Nanobody variants against an FHA domain

The target is an FHA domain-containing protein from Myxococcia, and the binder is a nanobody, a single antibody domain. Both are numbered sequentially along the chains shown here.

Target sequence: MHDGRTKRVEADFSDRAGDFLANHCATLIMASGPAAGMEWSLHGARSLAGRSPKAAIELDDRSVSLEHAVFELTGSGFGVRDLASTNGVRVNGEQALSAGLEHGDRIQLGDCELRYVVEDRPKKPKAWSVEDGAR

Starting nanobody sequence: QVQLVETGGGLVQPGGSLKLSCAASGSISGIIVRGWYRQAPGKQRELVATMGRDGNTNSEDSVKGRFTISRDNAKNTVYLQMNSLKPEDTAVYYCNALDTLYGIEDYWGQGTQVTVSS

Modelled complex:
Amino acid sequence: MHDGRTKRVEADFSDRAGDFLANHCATLIMASGPAAGMEWSLHGARSLAGRSPKAAIELDDRSVSLEHAVFELTGSGFGVRDLASTNGVRVNGEQALSAGLEHGDRIQLGDCELRYVVEDRPKKPKAWSVEDGAR
Amino acid sequence: QVQLVETGGGLVQPGGSLKLSCAASGSISGIIVRGWYRQAPGKQRELVATMGRDGNTNSEDSVKGRFTISRDNAKNTVYLQMNSLKPEDTAVYYCNALDTLYGIEDYWGQGTQVTVSS
Repeated sequence: MHDGRTKRVEADFSDRAGDFLANHCATLIMASGPAAGMEWSLHGARSLAGRSPKAAIELDDRSVSLEHAVFELTGSGFGVRDLASTNGVRVNGEQALSAGLEHGDRIQLGDCELRYVVEDRPKKPKAWSVEDGAR
Repeated sequence: QVQLVETGGGLVQPGGSLKLSCAASGSISGIIVRGWYRQAPGKQRELVATMGRDGNTNSEDSVKGRFTISRDNAKNTVYLQMNSLKPEDTAVYYCNALDTLYGIEDYWGQGTQVTVSS
């Protein structure tokens, strides 16, 4: 018996994925080519990557599909999901429909290579108290 | 606003076939990817097959050659044709839609059970 409404399967997502973003910053960095060093912060639950001007991670390369992949927040950090792109998604050289990401992973979308970087968020300002401000 | 309803699941013997349907209704403008996931007891949900806005498809290696994803745009319906079914294909199958127009949001159906058993 179904009431016809689409269920959201993201209950675990909101509980644990929010904790990840509260404590960490995740960044994609272009590893090569004319745009090497360009960065995109991953702020939301899902970020589109592709040649489309609407993509949060816009990649100006003919080898990249308009809607190539989505970076999506999971309970332990981000993963990447191929959107049936022409040239696929590779993580550390391995082709995948989807994969969880770890700090330092290299993600290839067509001929574009990105590096996934995770850093701890700054804690409370250290200027206030000795115990809270332990440097 | 998007509703996804899966049908076509059931009990089938090994080697058999099923065709799953996912009918989409409501505000479907901006939906770009429809895919099928499955979740077996005790396992995490896994992506089985995807279809892009341009009609390109891809599928997980374990189902390549056996499962085919397709779309009928006039009916707003996506299908998963499953052939040569094996006991390890037993799972709840969920269809998925991705909205890229007003944000990046996934939508899920309630799932349809597929059981492959002698």

FHA domains are best known for recognising phosphorylated threonine in partner proteins. The site here is built mostly from target strands and loops, and it mixes three kinds of surface. Arg46 and Arg81 are positively charged; Glu67, Glu72 and Asp82 are negatively charged; Leu83, Ala84 and Leu97 are nonpolar. In the starting nanobody, Asp106 in CDR3 forms salt bridges with target Arg46 and Arg81, although it also lies near the like-charged Glu72. Glu105 pairs with Arg46, and Arg53 in CDR2 pairs with Glu67. Tyr37 and Asn96 hydrogen-bond to Arg81. Leu98 packs against Leu83, Ile104 against Arg46, Leu47 against Arg81 and Leu97, Thr50 against Ala84, and Asn58 against Leu97.

All structures and all changes in binding described here are computed, and no measurement has confirmed them. Each variant is compared with the parent sequence, meaning the best design so far, which at first is the starting nanobody.

1. What happens when a CDR2 asparagine becomes a large aromatic residue? The change is N56Y. In the parent sequence, Asn56 makes only light contact with target Ala84, Ser85 and Thr86. Result: predicted binding is much weaker, and the parent sequence stays. The model finds no dependable placement for Tyr56. Its bulky ring may be hard to fit against this part of the loop.

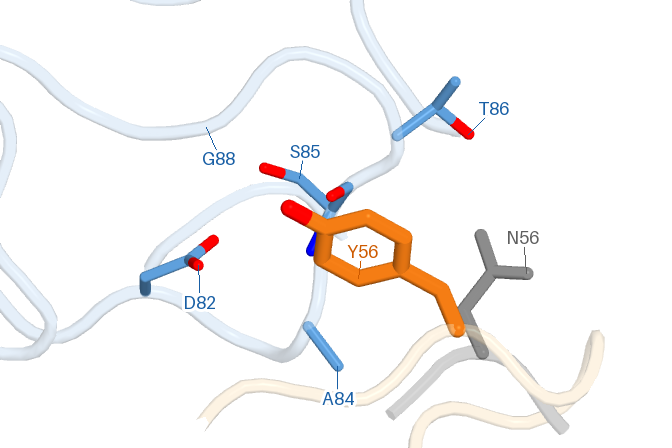
Close-up of N56Y laid onto the parent pose, with the old side chain gray, the new one orange, and target Asp82, Ala84, Ser85, Thr86 and Gly88 blue. Only one of the repeated predictions is pictured each time, with dashes for its possible hydrogen bonds; the text follows the consensus of the predictions, so the two can differ.

2. Can two charged positions be altered together? The variant is R53K/E105Y. Arg53 forms a salt bridge with target Glu67, and Glu105 forms one with target Arg46. Lysine keeps the positive charge at 53, while tyrosine removes the negative charge at 105. Result: the modelled interaction gets weaker, so the parent sequence is kept. Neither new side chain has a reliable modelled position, and the contacts do not show which change matters.

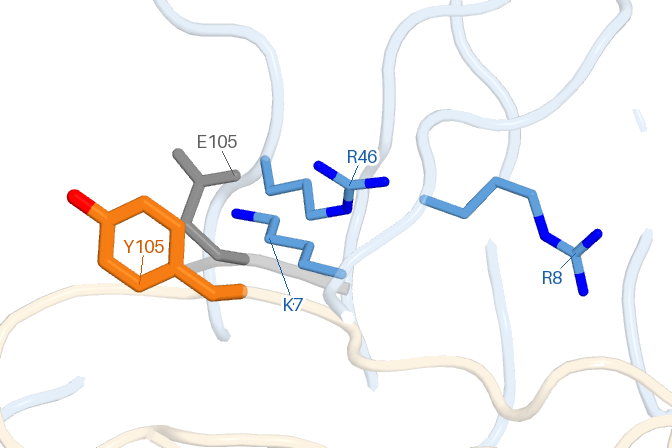
Close-up of E105Y near target Lys7, Arg8 and Arg46.

3. Does a larger nonpolar side chain suit position 50 in CDR2? The change is T50F, replacing a threonine that packs on target Ala84. Result: predicted binding is stronger, and this variant becomes the parent sequence. Phe50 now packs on target Leu83, and the whole pose shifts. Arg53 packs on Glu67, Asn58 on Ala84, and Ile104 on Ser47. A likely contribution is the extra nonpolar surface that phenylalanine offers to Leu83.

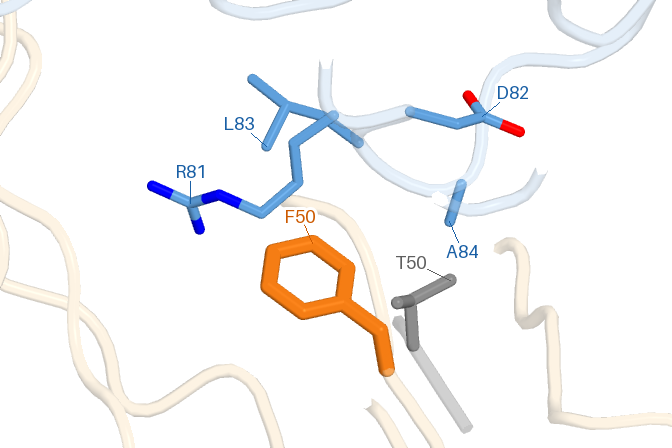
Close-up of T50F near target Arg81, Asp82, Leu83 and Ala84.

4. What do two new arginines do, one in CDR2 and one in CDR3? The variant is N58R/E105R. In the new parent sequence, Asn58 hydrogen-bonds to target Asp82 and packs on Ala84 and Leu97, while Glu105 only grazes Arg46. Result: the pair is predicted to be very harmful, and the parent sequence is unchanged. The pose is no longer dependable. A positive charge at 58 ought to suit Asp82, so charge at that position does not explain the loss.

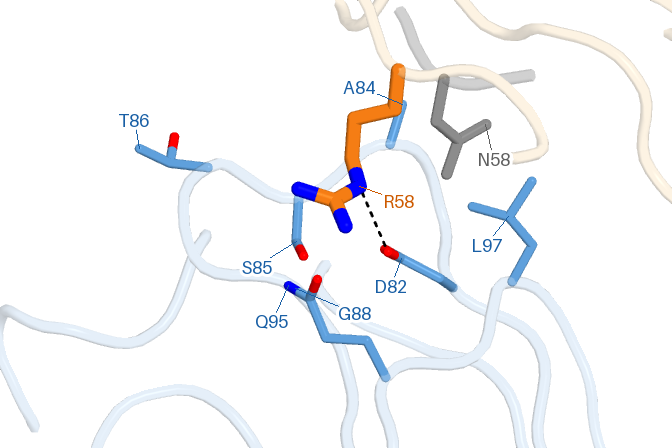
Close-up of N58R near target Asp82, Ala84, Ser85, Thr86, Gly88, Gln95 and Leu97.

5. What does N58R do by itself? The parent sequence is the same, with Asn58 bonded to target Asp82 and packed on Ala84 and Leu97. Result: the modelled interaction again gets much weaker, and the variant is dropped. This one change is therefore enough to cause a large predicted loss in this parent sequence. Arginine is much longer than asparagine and may not fit the present arrangement.

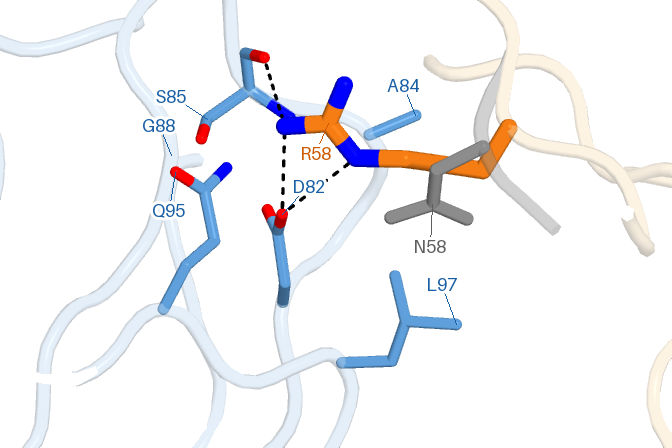
Close-up of N58R near target Asp82, Ala84, Ser85, Gly88, Gln95 and Leu97.

6. Can CDR2 gain a nonpolar side chain while CDR3 loses a charged one? The variant is N56M/D106G. Asn56 lightly touches target Ala84, Ser85 and Thr86. Asp106 packs on Arg46 and forms salt bridges with both Arg46 and Arg81, close to Glu72. Result: predicted binding falls sharply, and the parent sequence remains. No trustworthy pose emerges. Glycine has no side chain to offer the two arginines a negative charge, which is a probable reason, though the pair does not separate the two changes.

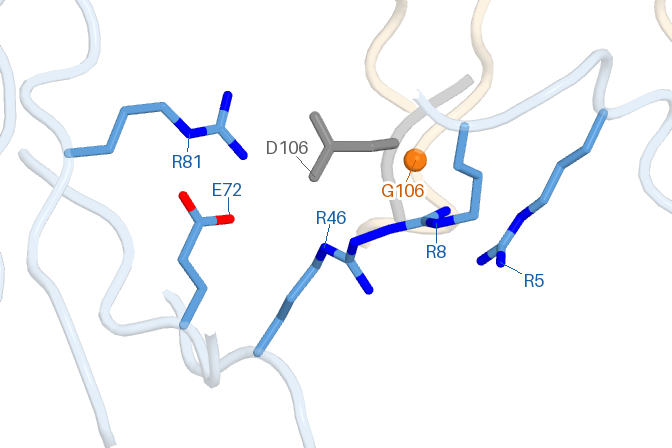
Close-up of D106G laid onto the parent pose near target Arg5, Arg8, Arg46, Glu72 and Arg81.

7. Are isoleucine and leucine interchangeable at position 104 in CDR3? The change is I104L. Ile104 packs on target Arg46, Ser47, Leu48 and Val70. Result: the change is predicted to be very harmful, so Ile104 stays. The model gives no secure position for Leu104. The two side chains are alike in size and polarity, differing mainly in shape, and the contacts do not explain so large an effect.

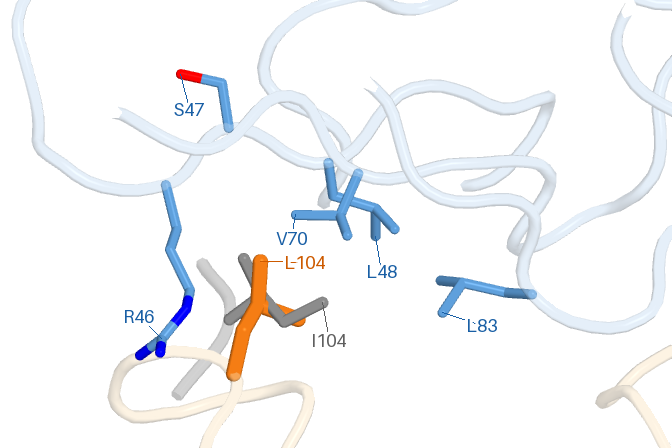
Close-up of I104L near target Arg46, Ser47, Leu48, Val70 and Leu83.

8. What follows when a CDR1 charge is removed and position 50 returns to threonine? The variant is R34M/F50T. Arg34 forms a salt bridge with target Glu67, and Phe50 packs on Leu83. Result: the modelled interaction gets stronger, and this variant is the new parent sequence. Met34 has no lasting target contact, and Thr50 only skims Asp82 and Ala84. As the pose shifts, Ile32 packs on Glu67, Val33 on Leu83 and Leu47 on Arg81. Arg53 and Asn58 lose their packing on Glu67 and Ala84, and Thr100 loses a hydrogen bond to Glu67. The new packing may outweigh these losses, but the separate effects of the two changes are unknown.

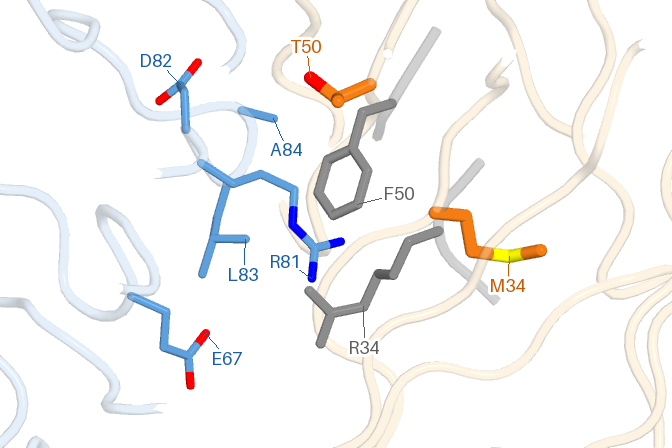
Close-up of F50T and R34M near target Glu67, Arg81, Asp82, Leu83 and Ala84.

9. Can CDR3 become more nonpolar at two positions? The variant is L98F/D106L. Leu98 packs on target Leu83, while Asp106 packs on Arg46 and forms salt bridges with Arg46 and Arg81, near Glu72. Result: predicted binding is far weaker, and the parent sequence holds. Phe98 packs on both Val70 and Leu83, and Tyr37 now packs on Arg81, but Leu106 only packs on Arg46. Leucine carries no charge to pair with the arginines, which may outweigh the added packing.

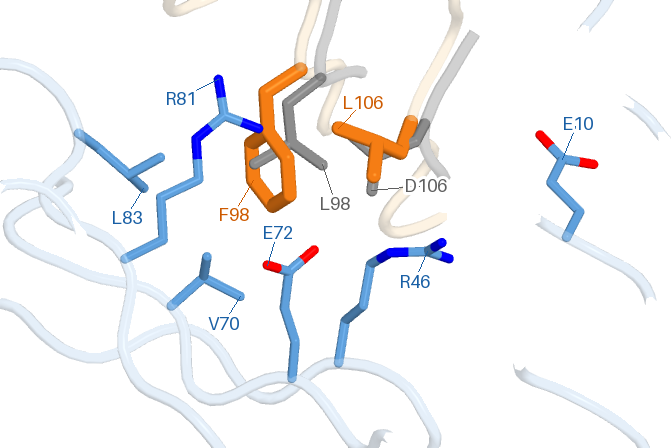
Close-up of D106L and L98F near target Glu10, Arg46, Val70, Glu72, Arg81 and Leu83.

10. How do a charged residue at 56 and a polar one at 104 behave together? The variant is N56E/I104N. The side chain of Asn56 now hydrogen-bonds to the backbone of target Ala84 and Ser85, and Ile104 packs on Arg46, Ser47 and Leu48. Result: this pair is predicted to be strongly harmful and is not carried forward. Glu56 keeps only packing on Ala84. Asn104 packs on Arg46 and bonds to it through its own backbone, but leaves Ser47 and Leu48. A polar side chain may be a poor substitute for isoleucine here, although the effect of Glu56 cannot be separated.

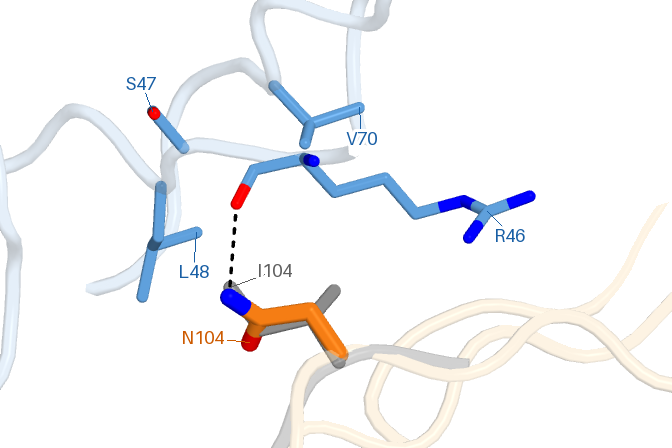
Close-up of I104N near target Arg46, Ser47, Leu48 and Val70.

11. Can tryptophan serve at position 56 if Arg53 is also replaced? The variant is R53N/N56W. In this parent sequence Arg53 has no lasting target contact, while the Asn56 side chain hydrogen-bonds to the backbone of Ala84 and Ser85. Result: predicted binding is weaker, and the parent sequence stays in place. Asn53 also lacks a lasting contact. Trp56 packs on Ala84 and Thr86 and keeps a bond to the Ser85 backbone, but not the one to Ala84. The pose shifts, and the contacts give no clear reason for the loss.

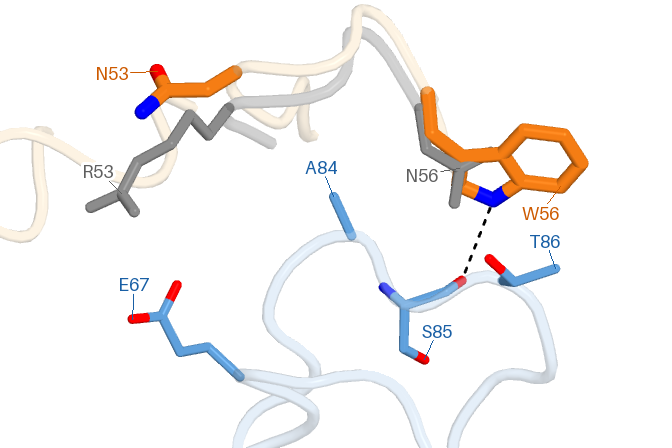
Close-up of N56W and R53N near target Glu67, Ala84, Ser85 and Thr86.

12. What do four changes across all three CDRs do together? The variant is V33A/N58R/I104L/E105R. Val33 packs on target Leu83; Asn58 hydrogen-bonds to Asp82 and packs on Leu97; Ile104 packs on Arg46, Ser47 and Leu48; Glu105 slightly touches Arg46. Result: the modelled interaction gets stronger, and this variant becomes the parent sequence. Arg58 forms a salt bridge with Asp82, packs on Ala84 and Gly88, and hydrogen-bonds through its side chain to the backbone of Ser85 and Thr86. Leu104 keeps its predecessor's packing and adds a bond from its own backbone to Arg46. Ala33 still packs on Leu83, Arg105 lightly touches Glu10 and Arg46, and Leu98 gains Val70 as the pose shifts. The opposite charges of Arg58 and Asp82 plausibly help, but no single change can be credited.

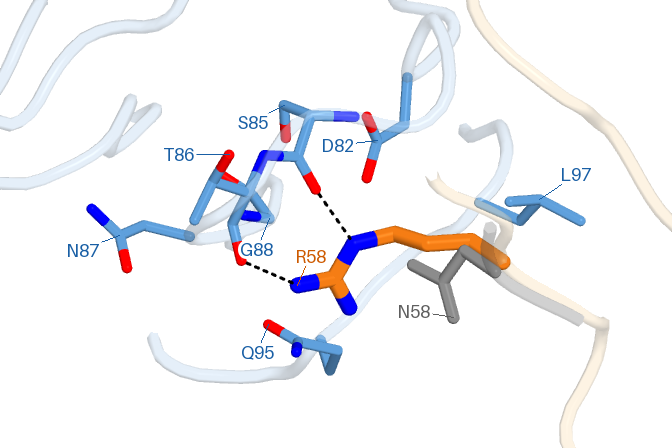
Close-up of N58R near target Asp82, Ser85, Thr86, Asn87, Gly88, Gln95 and Leu97.

13. Can two CDR2 residues be exchanged for nonpolar ones? The variant is M51L/N56M. Met51 lightly touches target Ala84, and the Asn56 side chain hydrogen-bonds to the backbone of Ala84 and Ser85. Result: the pair is predicted to be harmless, with binding about the same, and the parent sequence is retained. Leu51 touches Ala84 as lightly as before. Met56 packs on Ala84, which may make up for the lost hydrogen bonds.

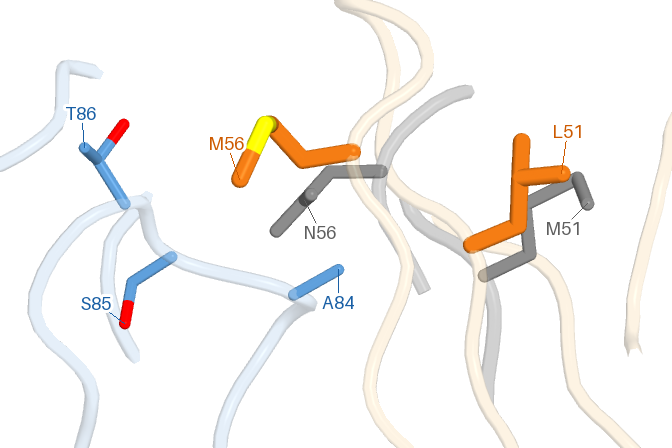
Close-up of N56M and M51L near target Ala84, Ser85 and Thr86.

14. What if CDR2 gains a proline while position 104 returns to isoleucine? The variant is G52P/L104I. Gly52 lightly touches target Leu83 and Ala84. Leu104 packs on Arg46, Ser47 and Leu48, with a backbone bond to Arg46. Result: predicted binding is much weaker, and the parent sequence is kept. The model cannot place the variant dependably. Proline is bulkier than glycine and may disturb this close contact, but the pair leaves the cause open.

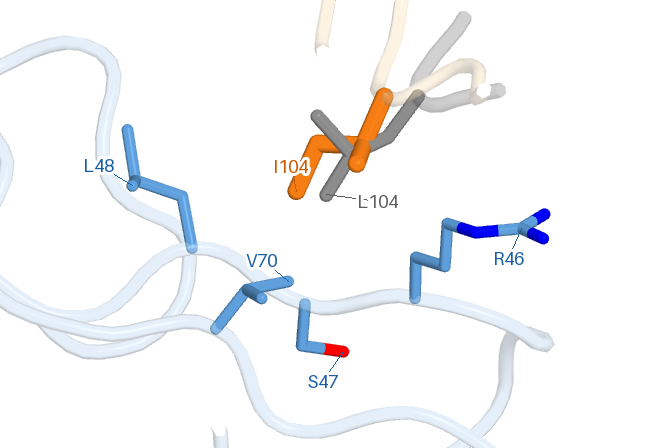
Close-up of L104I near target Arg46, Ser47, Leu48 and Val70.

15. Is proline acceptable at position 104, alongside a change at its neighbour Tyr107? The variant is L104P/Y107I. Leu104 makes the contacts just described, and Tyr107 has no lasting target contact. Result: predicted binding is essentially unchanged, so the parent sequence remains. Pro104 packs only on Arg46, and Ile107 still makes no lasting contact. Ile32 now packs on Leu48, which may partly compensate.

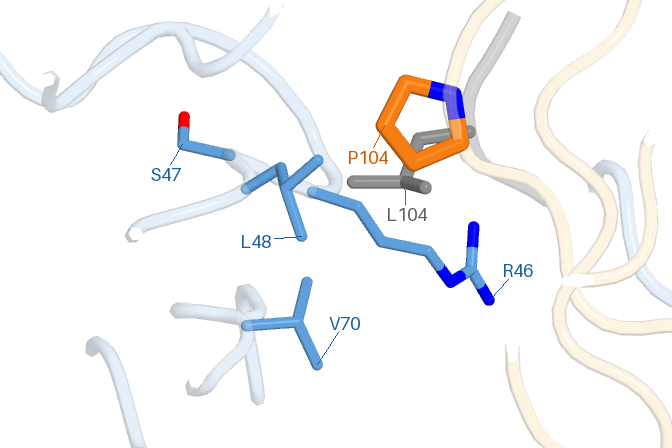
Close-up of L104P near target Arg46, Ser47, Leu48 and Val70.

16. What does G52P do alone? Gly52 again sits lightly against target Leu83 and Ala84. Result: the change is predicted to be severely harmful, and Gly52 is retained. No reliable pose is found. This change needs no partner to cause a large loss, perhaps because the bulkier proline does not fit so near the target loop.

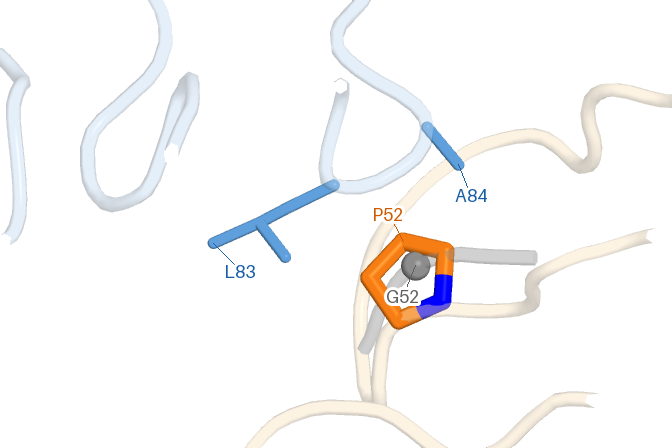
Close-up of G52P near target Leu83 and Ala84.

17. Can CDR3 take a charge at 98 and an aromatic ring at 104? The variant is L98R/L104F. Leu98 packs on target Val70 and Leu83, and Leu104 packs on Arg46, Ser47 and Leu48 while its backbone bonds to Arg46. Result: the modelled interaction becomes far weaker, and the variant is set aside. Its pose is uncertain. A charged side chain is a poor match for nonpolar Val70 and Leu83, which may contribute, but Phe104 could matter too.

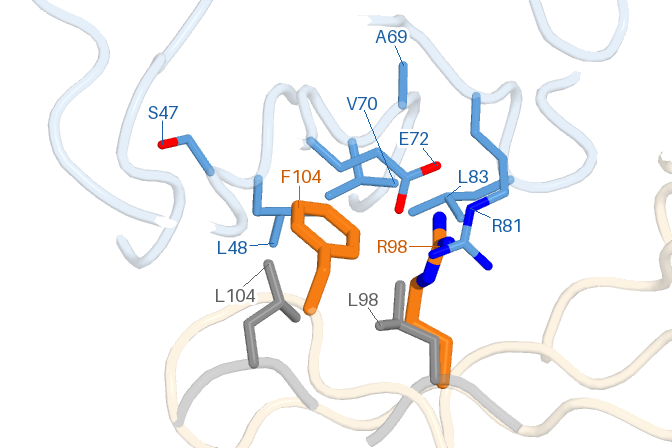
Close-up of L104F and L98R laid onto the parent pose near target Ser47, Leu48, Ala69, Val70, Glu72, Arg81 and Leu83.

18. What does D106L do without a second change? Asp106 packs on target Arg46 and forms salt bridges with Arg46 and Arg81, close to Glu72. Result: predicted binding drops greatly, and Asp106 stays. The model offers no secure pose. Leucine cannot supply the negative charge that faces the two arginines, the likeliest reason for the loss.

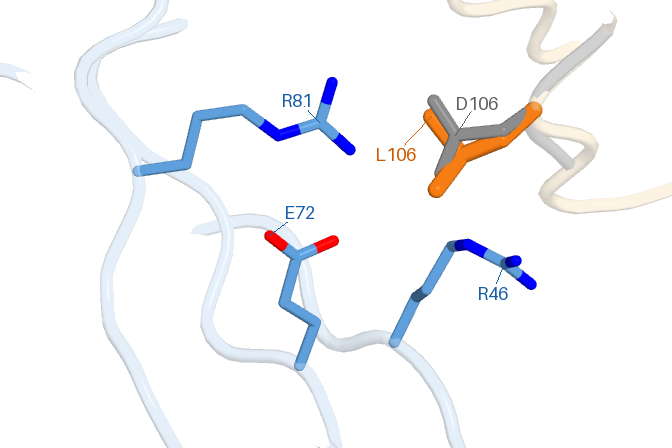
Close-up of D106L laid onto the parent pose near target Arg46, Glu72 and Arg81.

The overall best is the variant from paragraph 12. It differs from the starting nanobody by R34M/V33A/N58R/I104L/E105R, with Thr50 back in place, and its predicted binding is much stronger than the start.

Final nanobody sequence: QVQLVETGGGLVQPGGSLKLSCAASGSISGIIAMGWYRQAPGKQRELVATMGRDGNTRSEDSVKGRFTISRDNAKNTVYLQMNSLKPEDTAVYYCNALDTLYGLRDYWGQGTQVTVSS

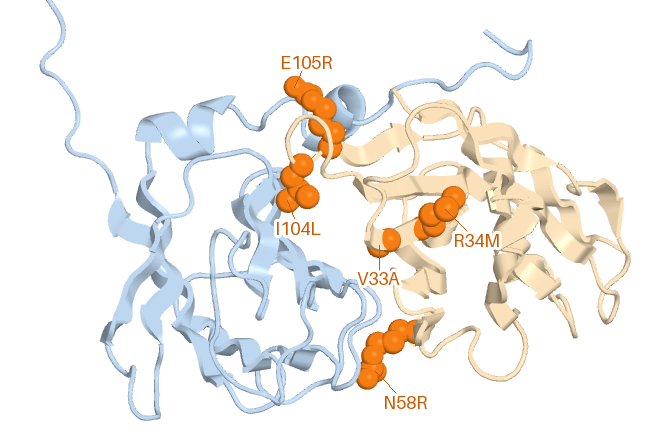
The whole final complex, with the target pale blue, the nanobody pale orange, and the side chains that differ from the start shown as orange spheres.

What this target wants from a binder

The predictions favor a negative charge at position 106, facing target Arg46 and Arg81. Leucine there is very harmful alone, and glycine fails in a pair. Nearby, Tyr37 and Asn96 hydrogen-bond to Arg81, and Leu47 packs on Arg81 and Leu97; none of these three was varied.

Position 98 appears to want a nonpolar side chain against Val70 and Leu83. Arginine and phenylalanine both fail there, but only alongside other changes. Position 104 also seems to favor a nonpolar residue, with strong dependence on context: leucine fails alone in one parent sequence yet belongs to the best design, and proline is tolerated with Y107I.

In CDR2, arginine at 58 can pair with Asp82 and reach the neighbouring loop backbone, but it fails in an earlier parent sequence, so the surrounding pose matters. Gly52 should stay small, since proline alone is very harmful. Asn56 bonds to the loop backbone; methionine is tolerated with M51L, while tyrosine is harmful alone and tryptophan is weaker in a pair. Arg53 pairs with Glu67 in the final model, and both variants that replace it are weaker, though each carries a second change. Position 50 remains open, because phenylalanine helps at first and threonine returns in a stronger pair.

In CDR1, a small nonpolar residue at 33, valine or alanine, packs on Leu83. The predictions advise most clearly against losing the charge at 106 or adding bulk at 52.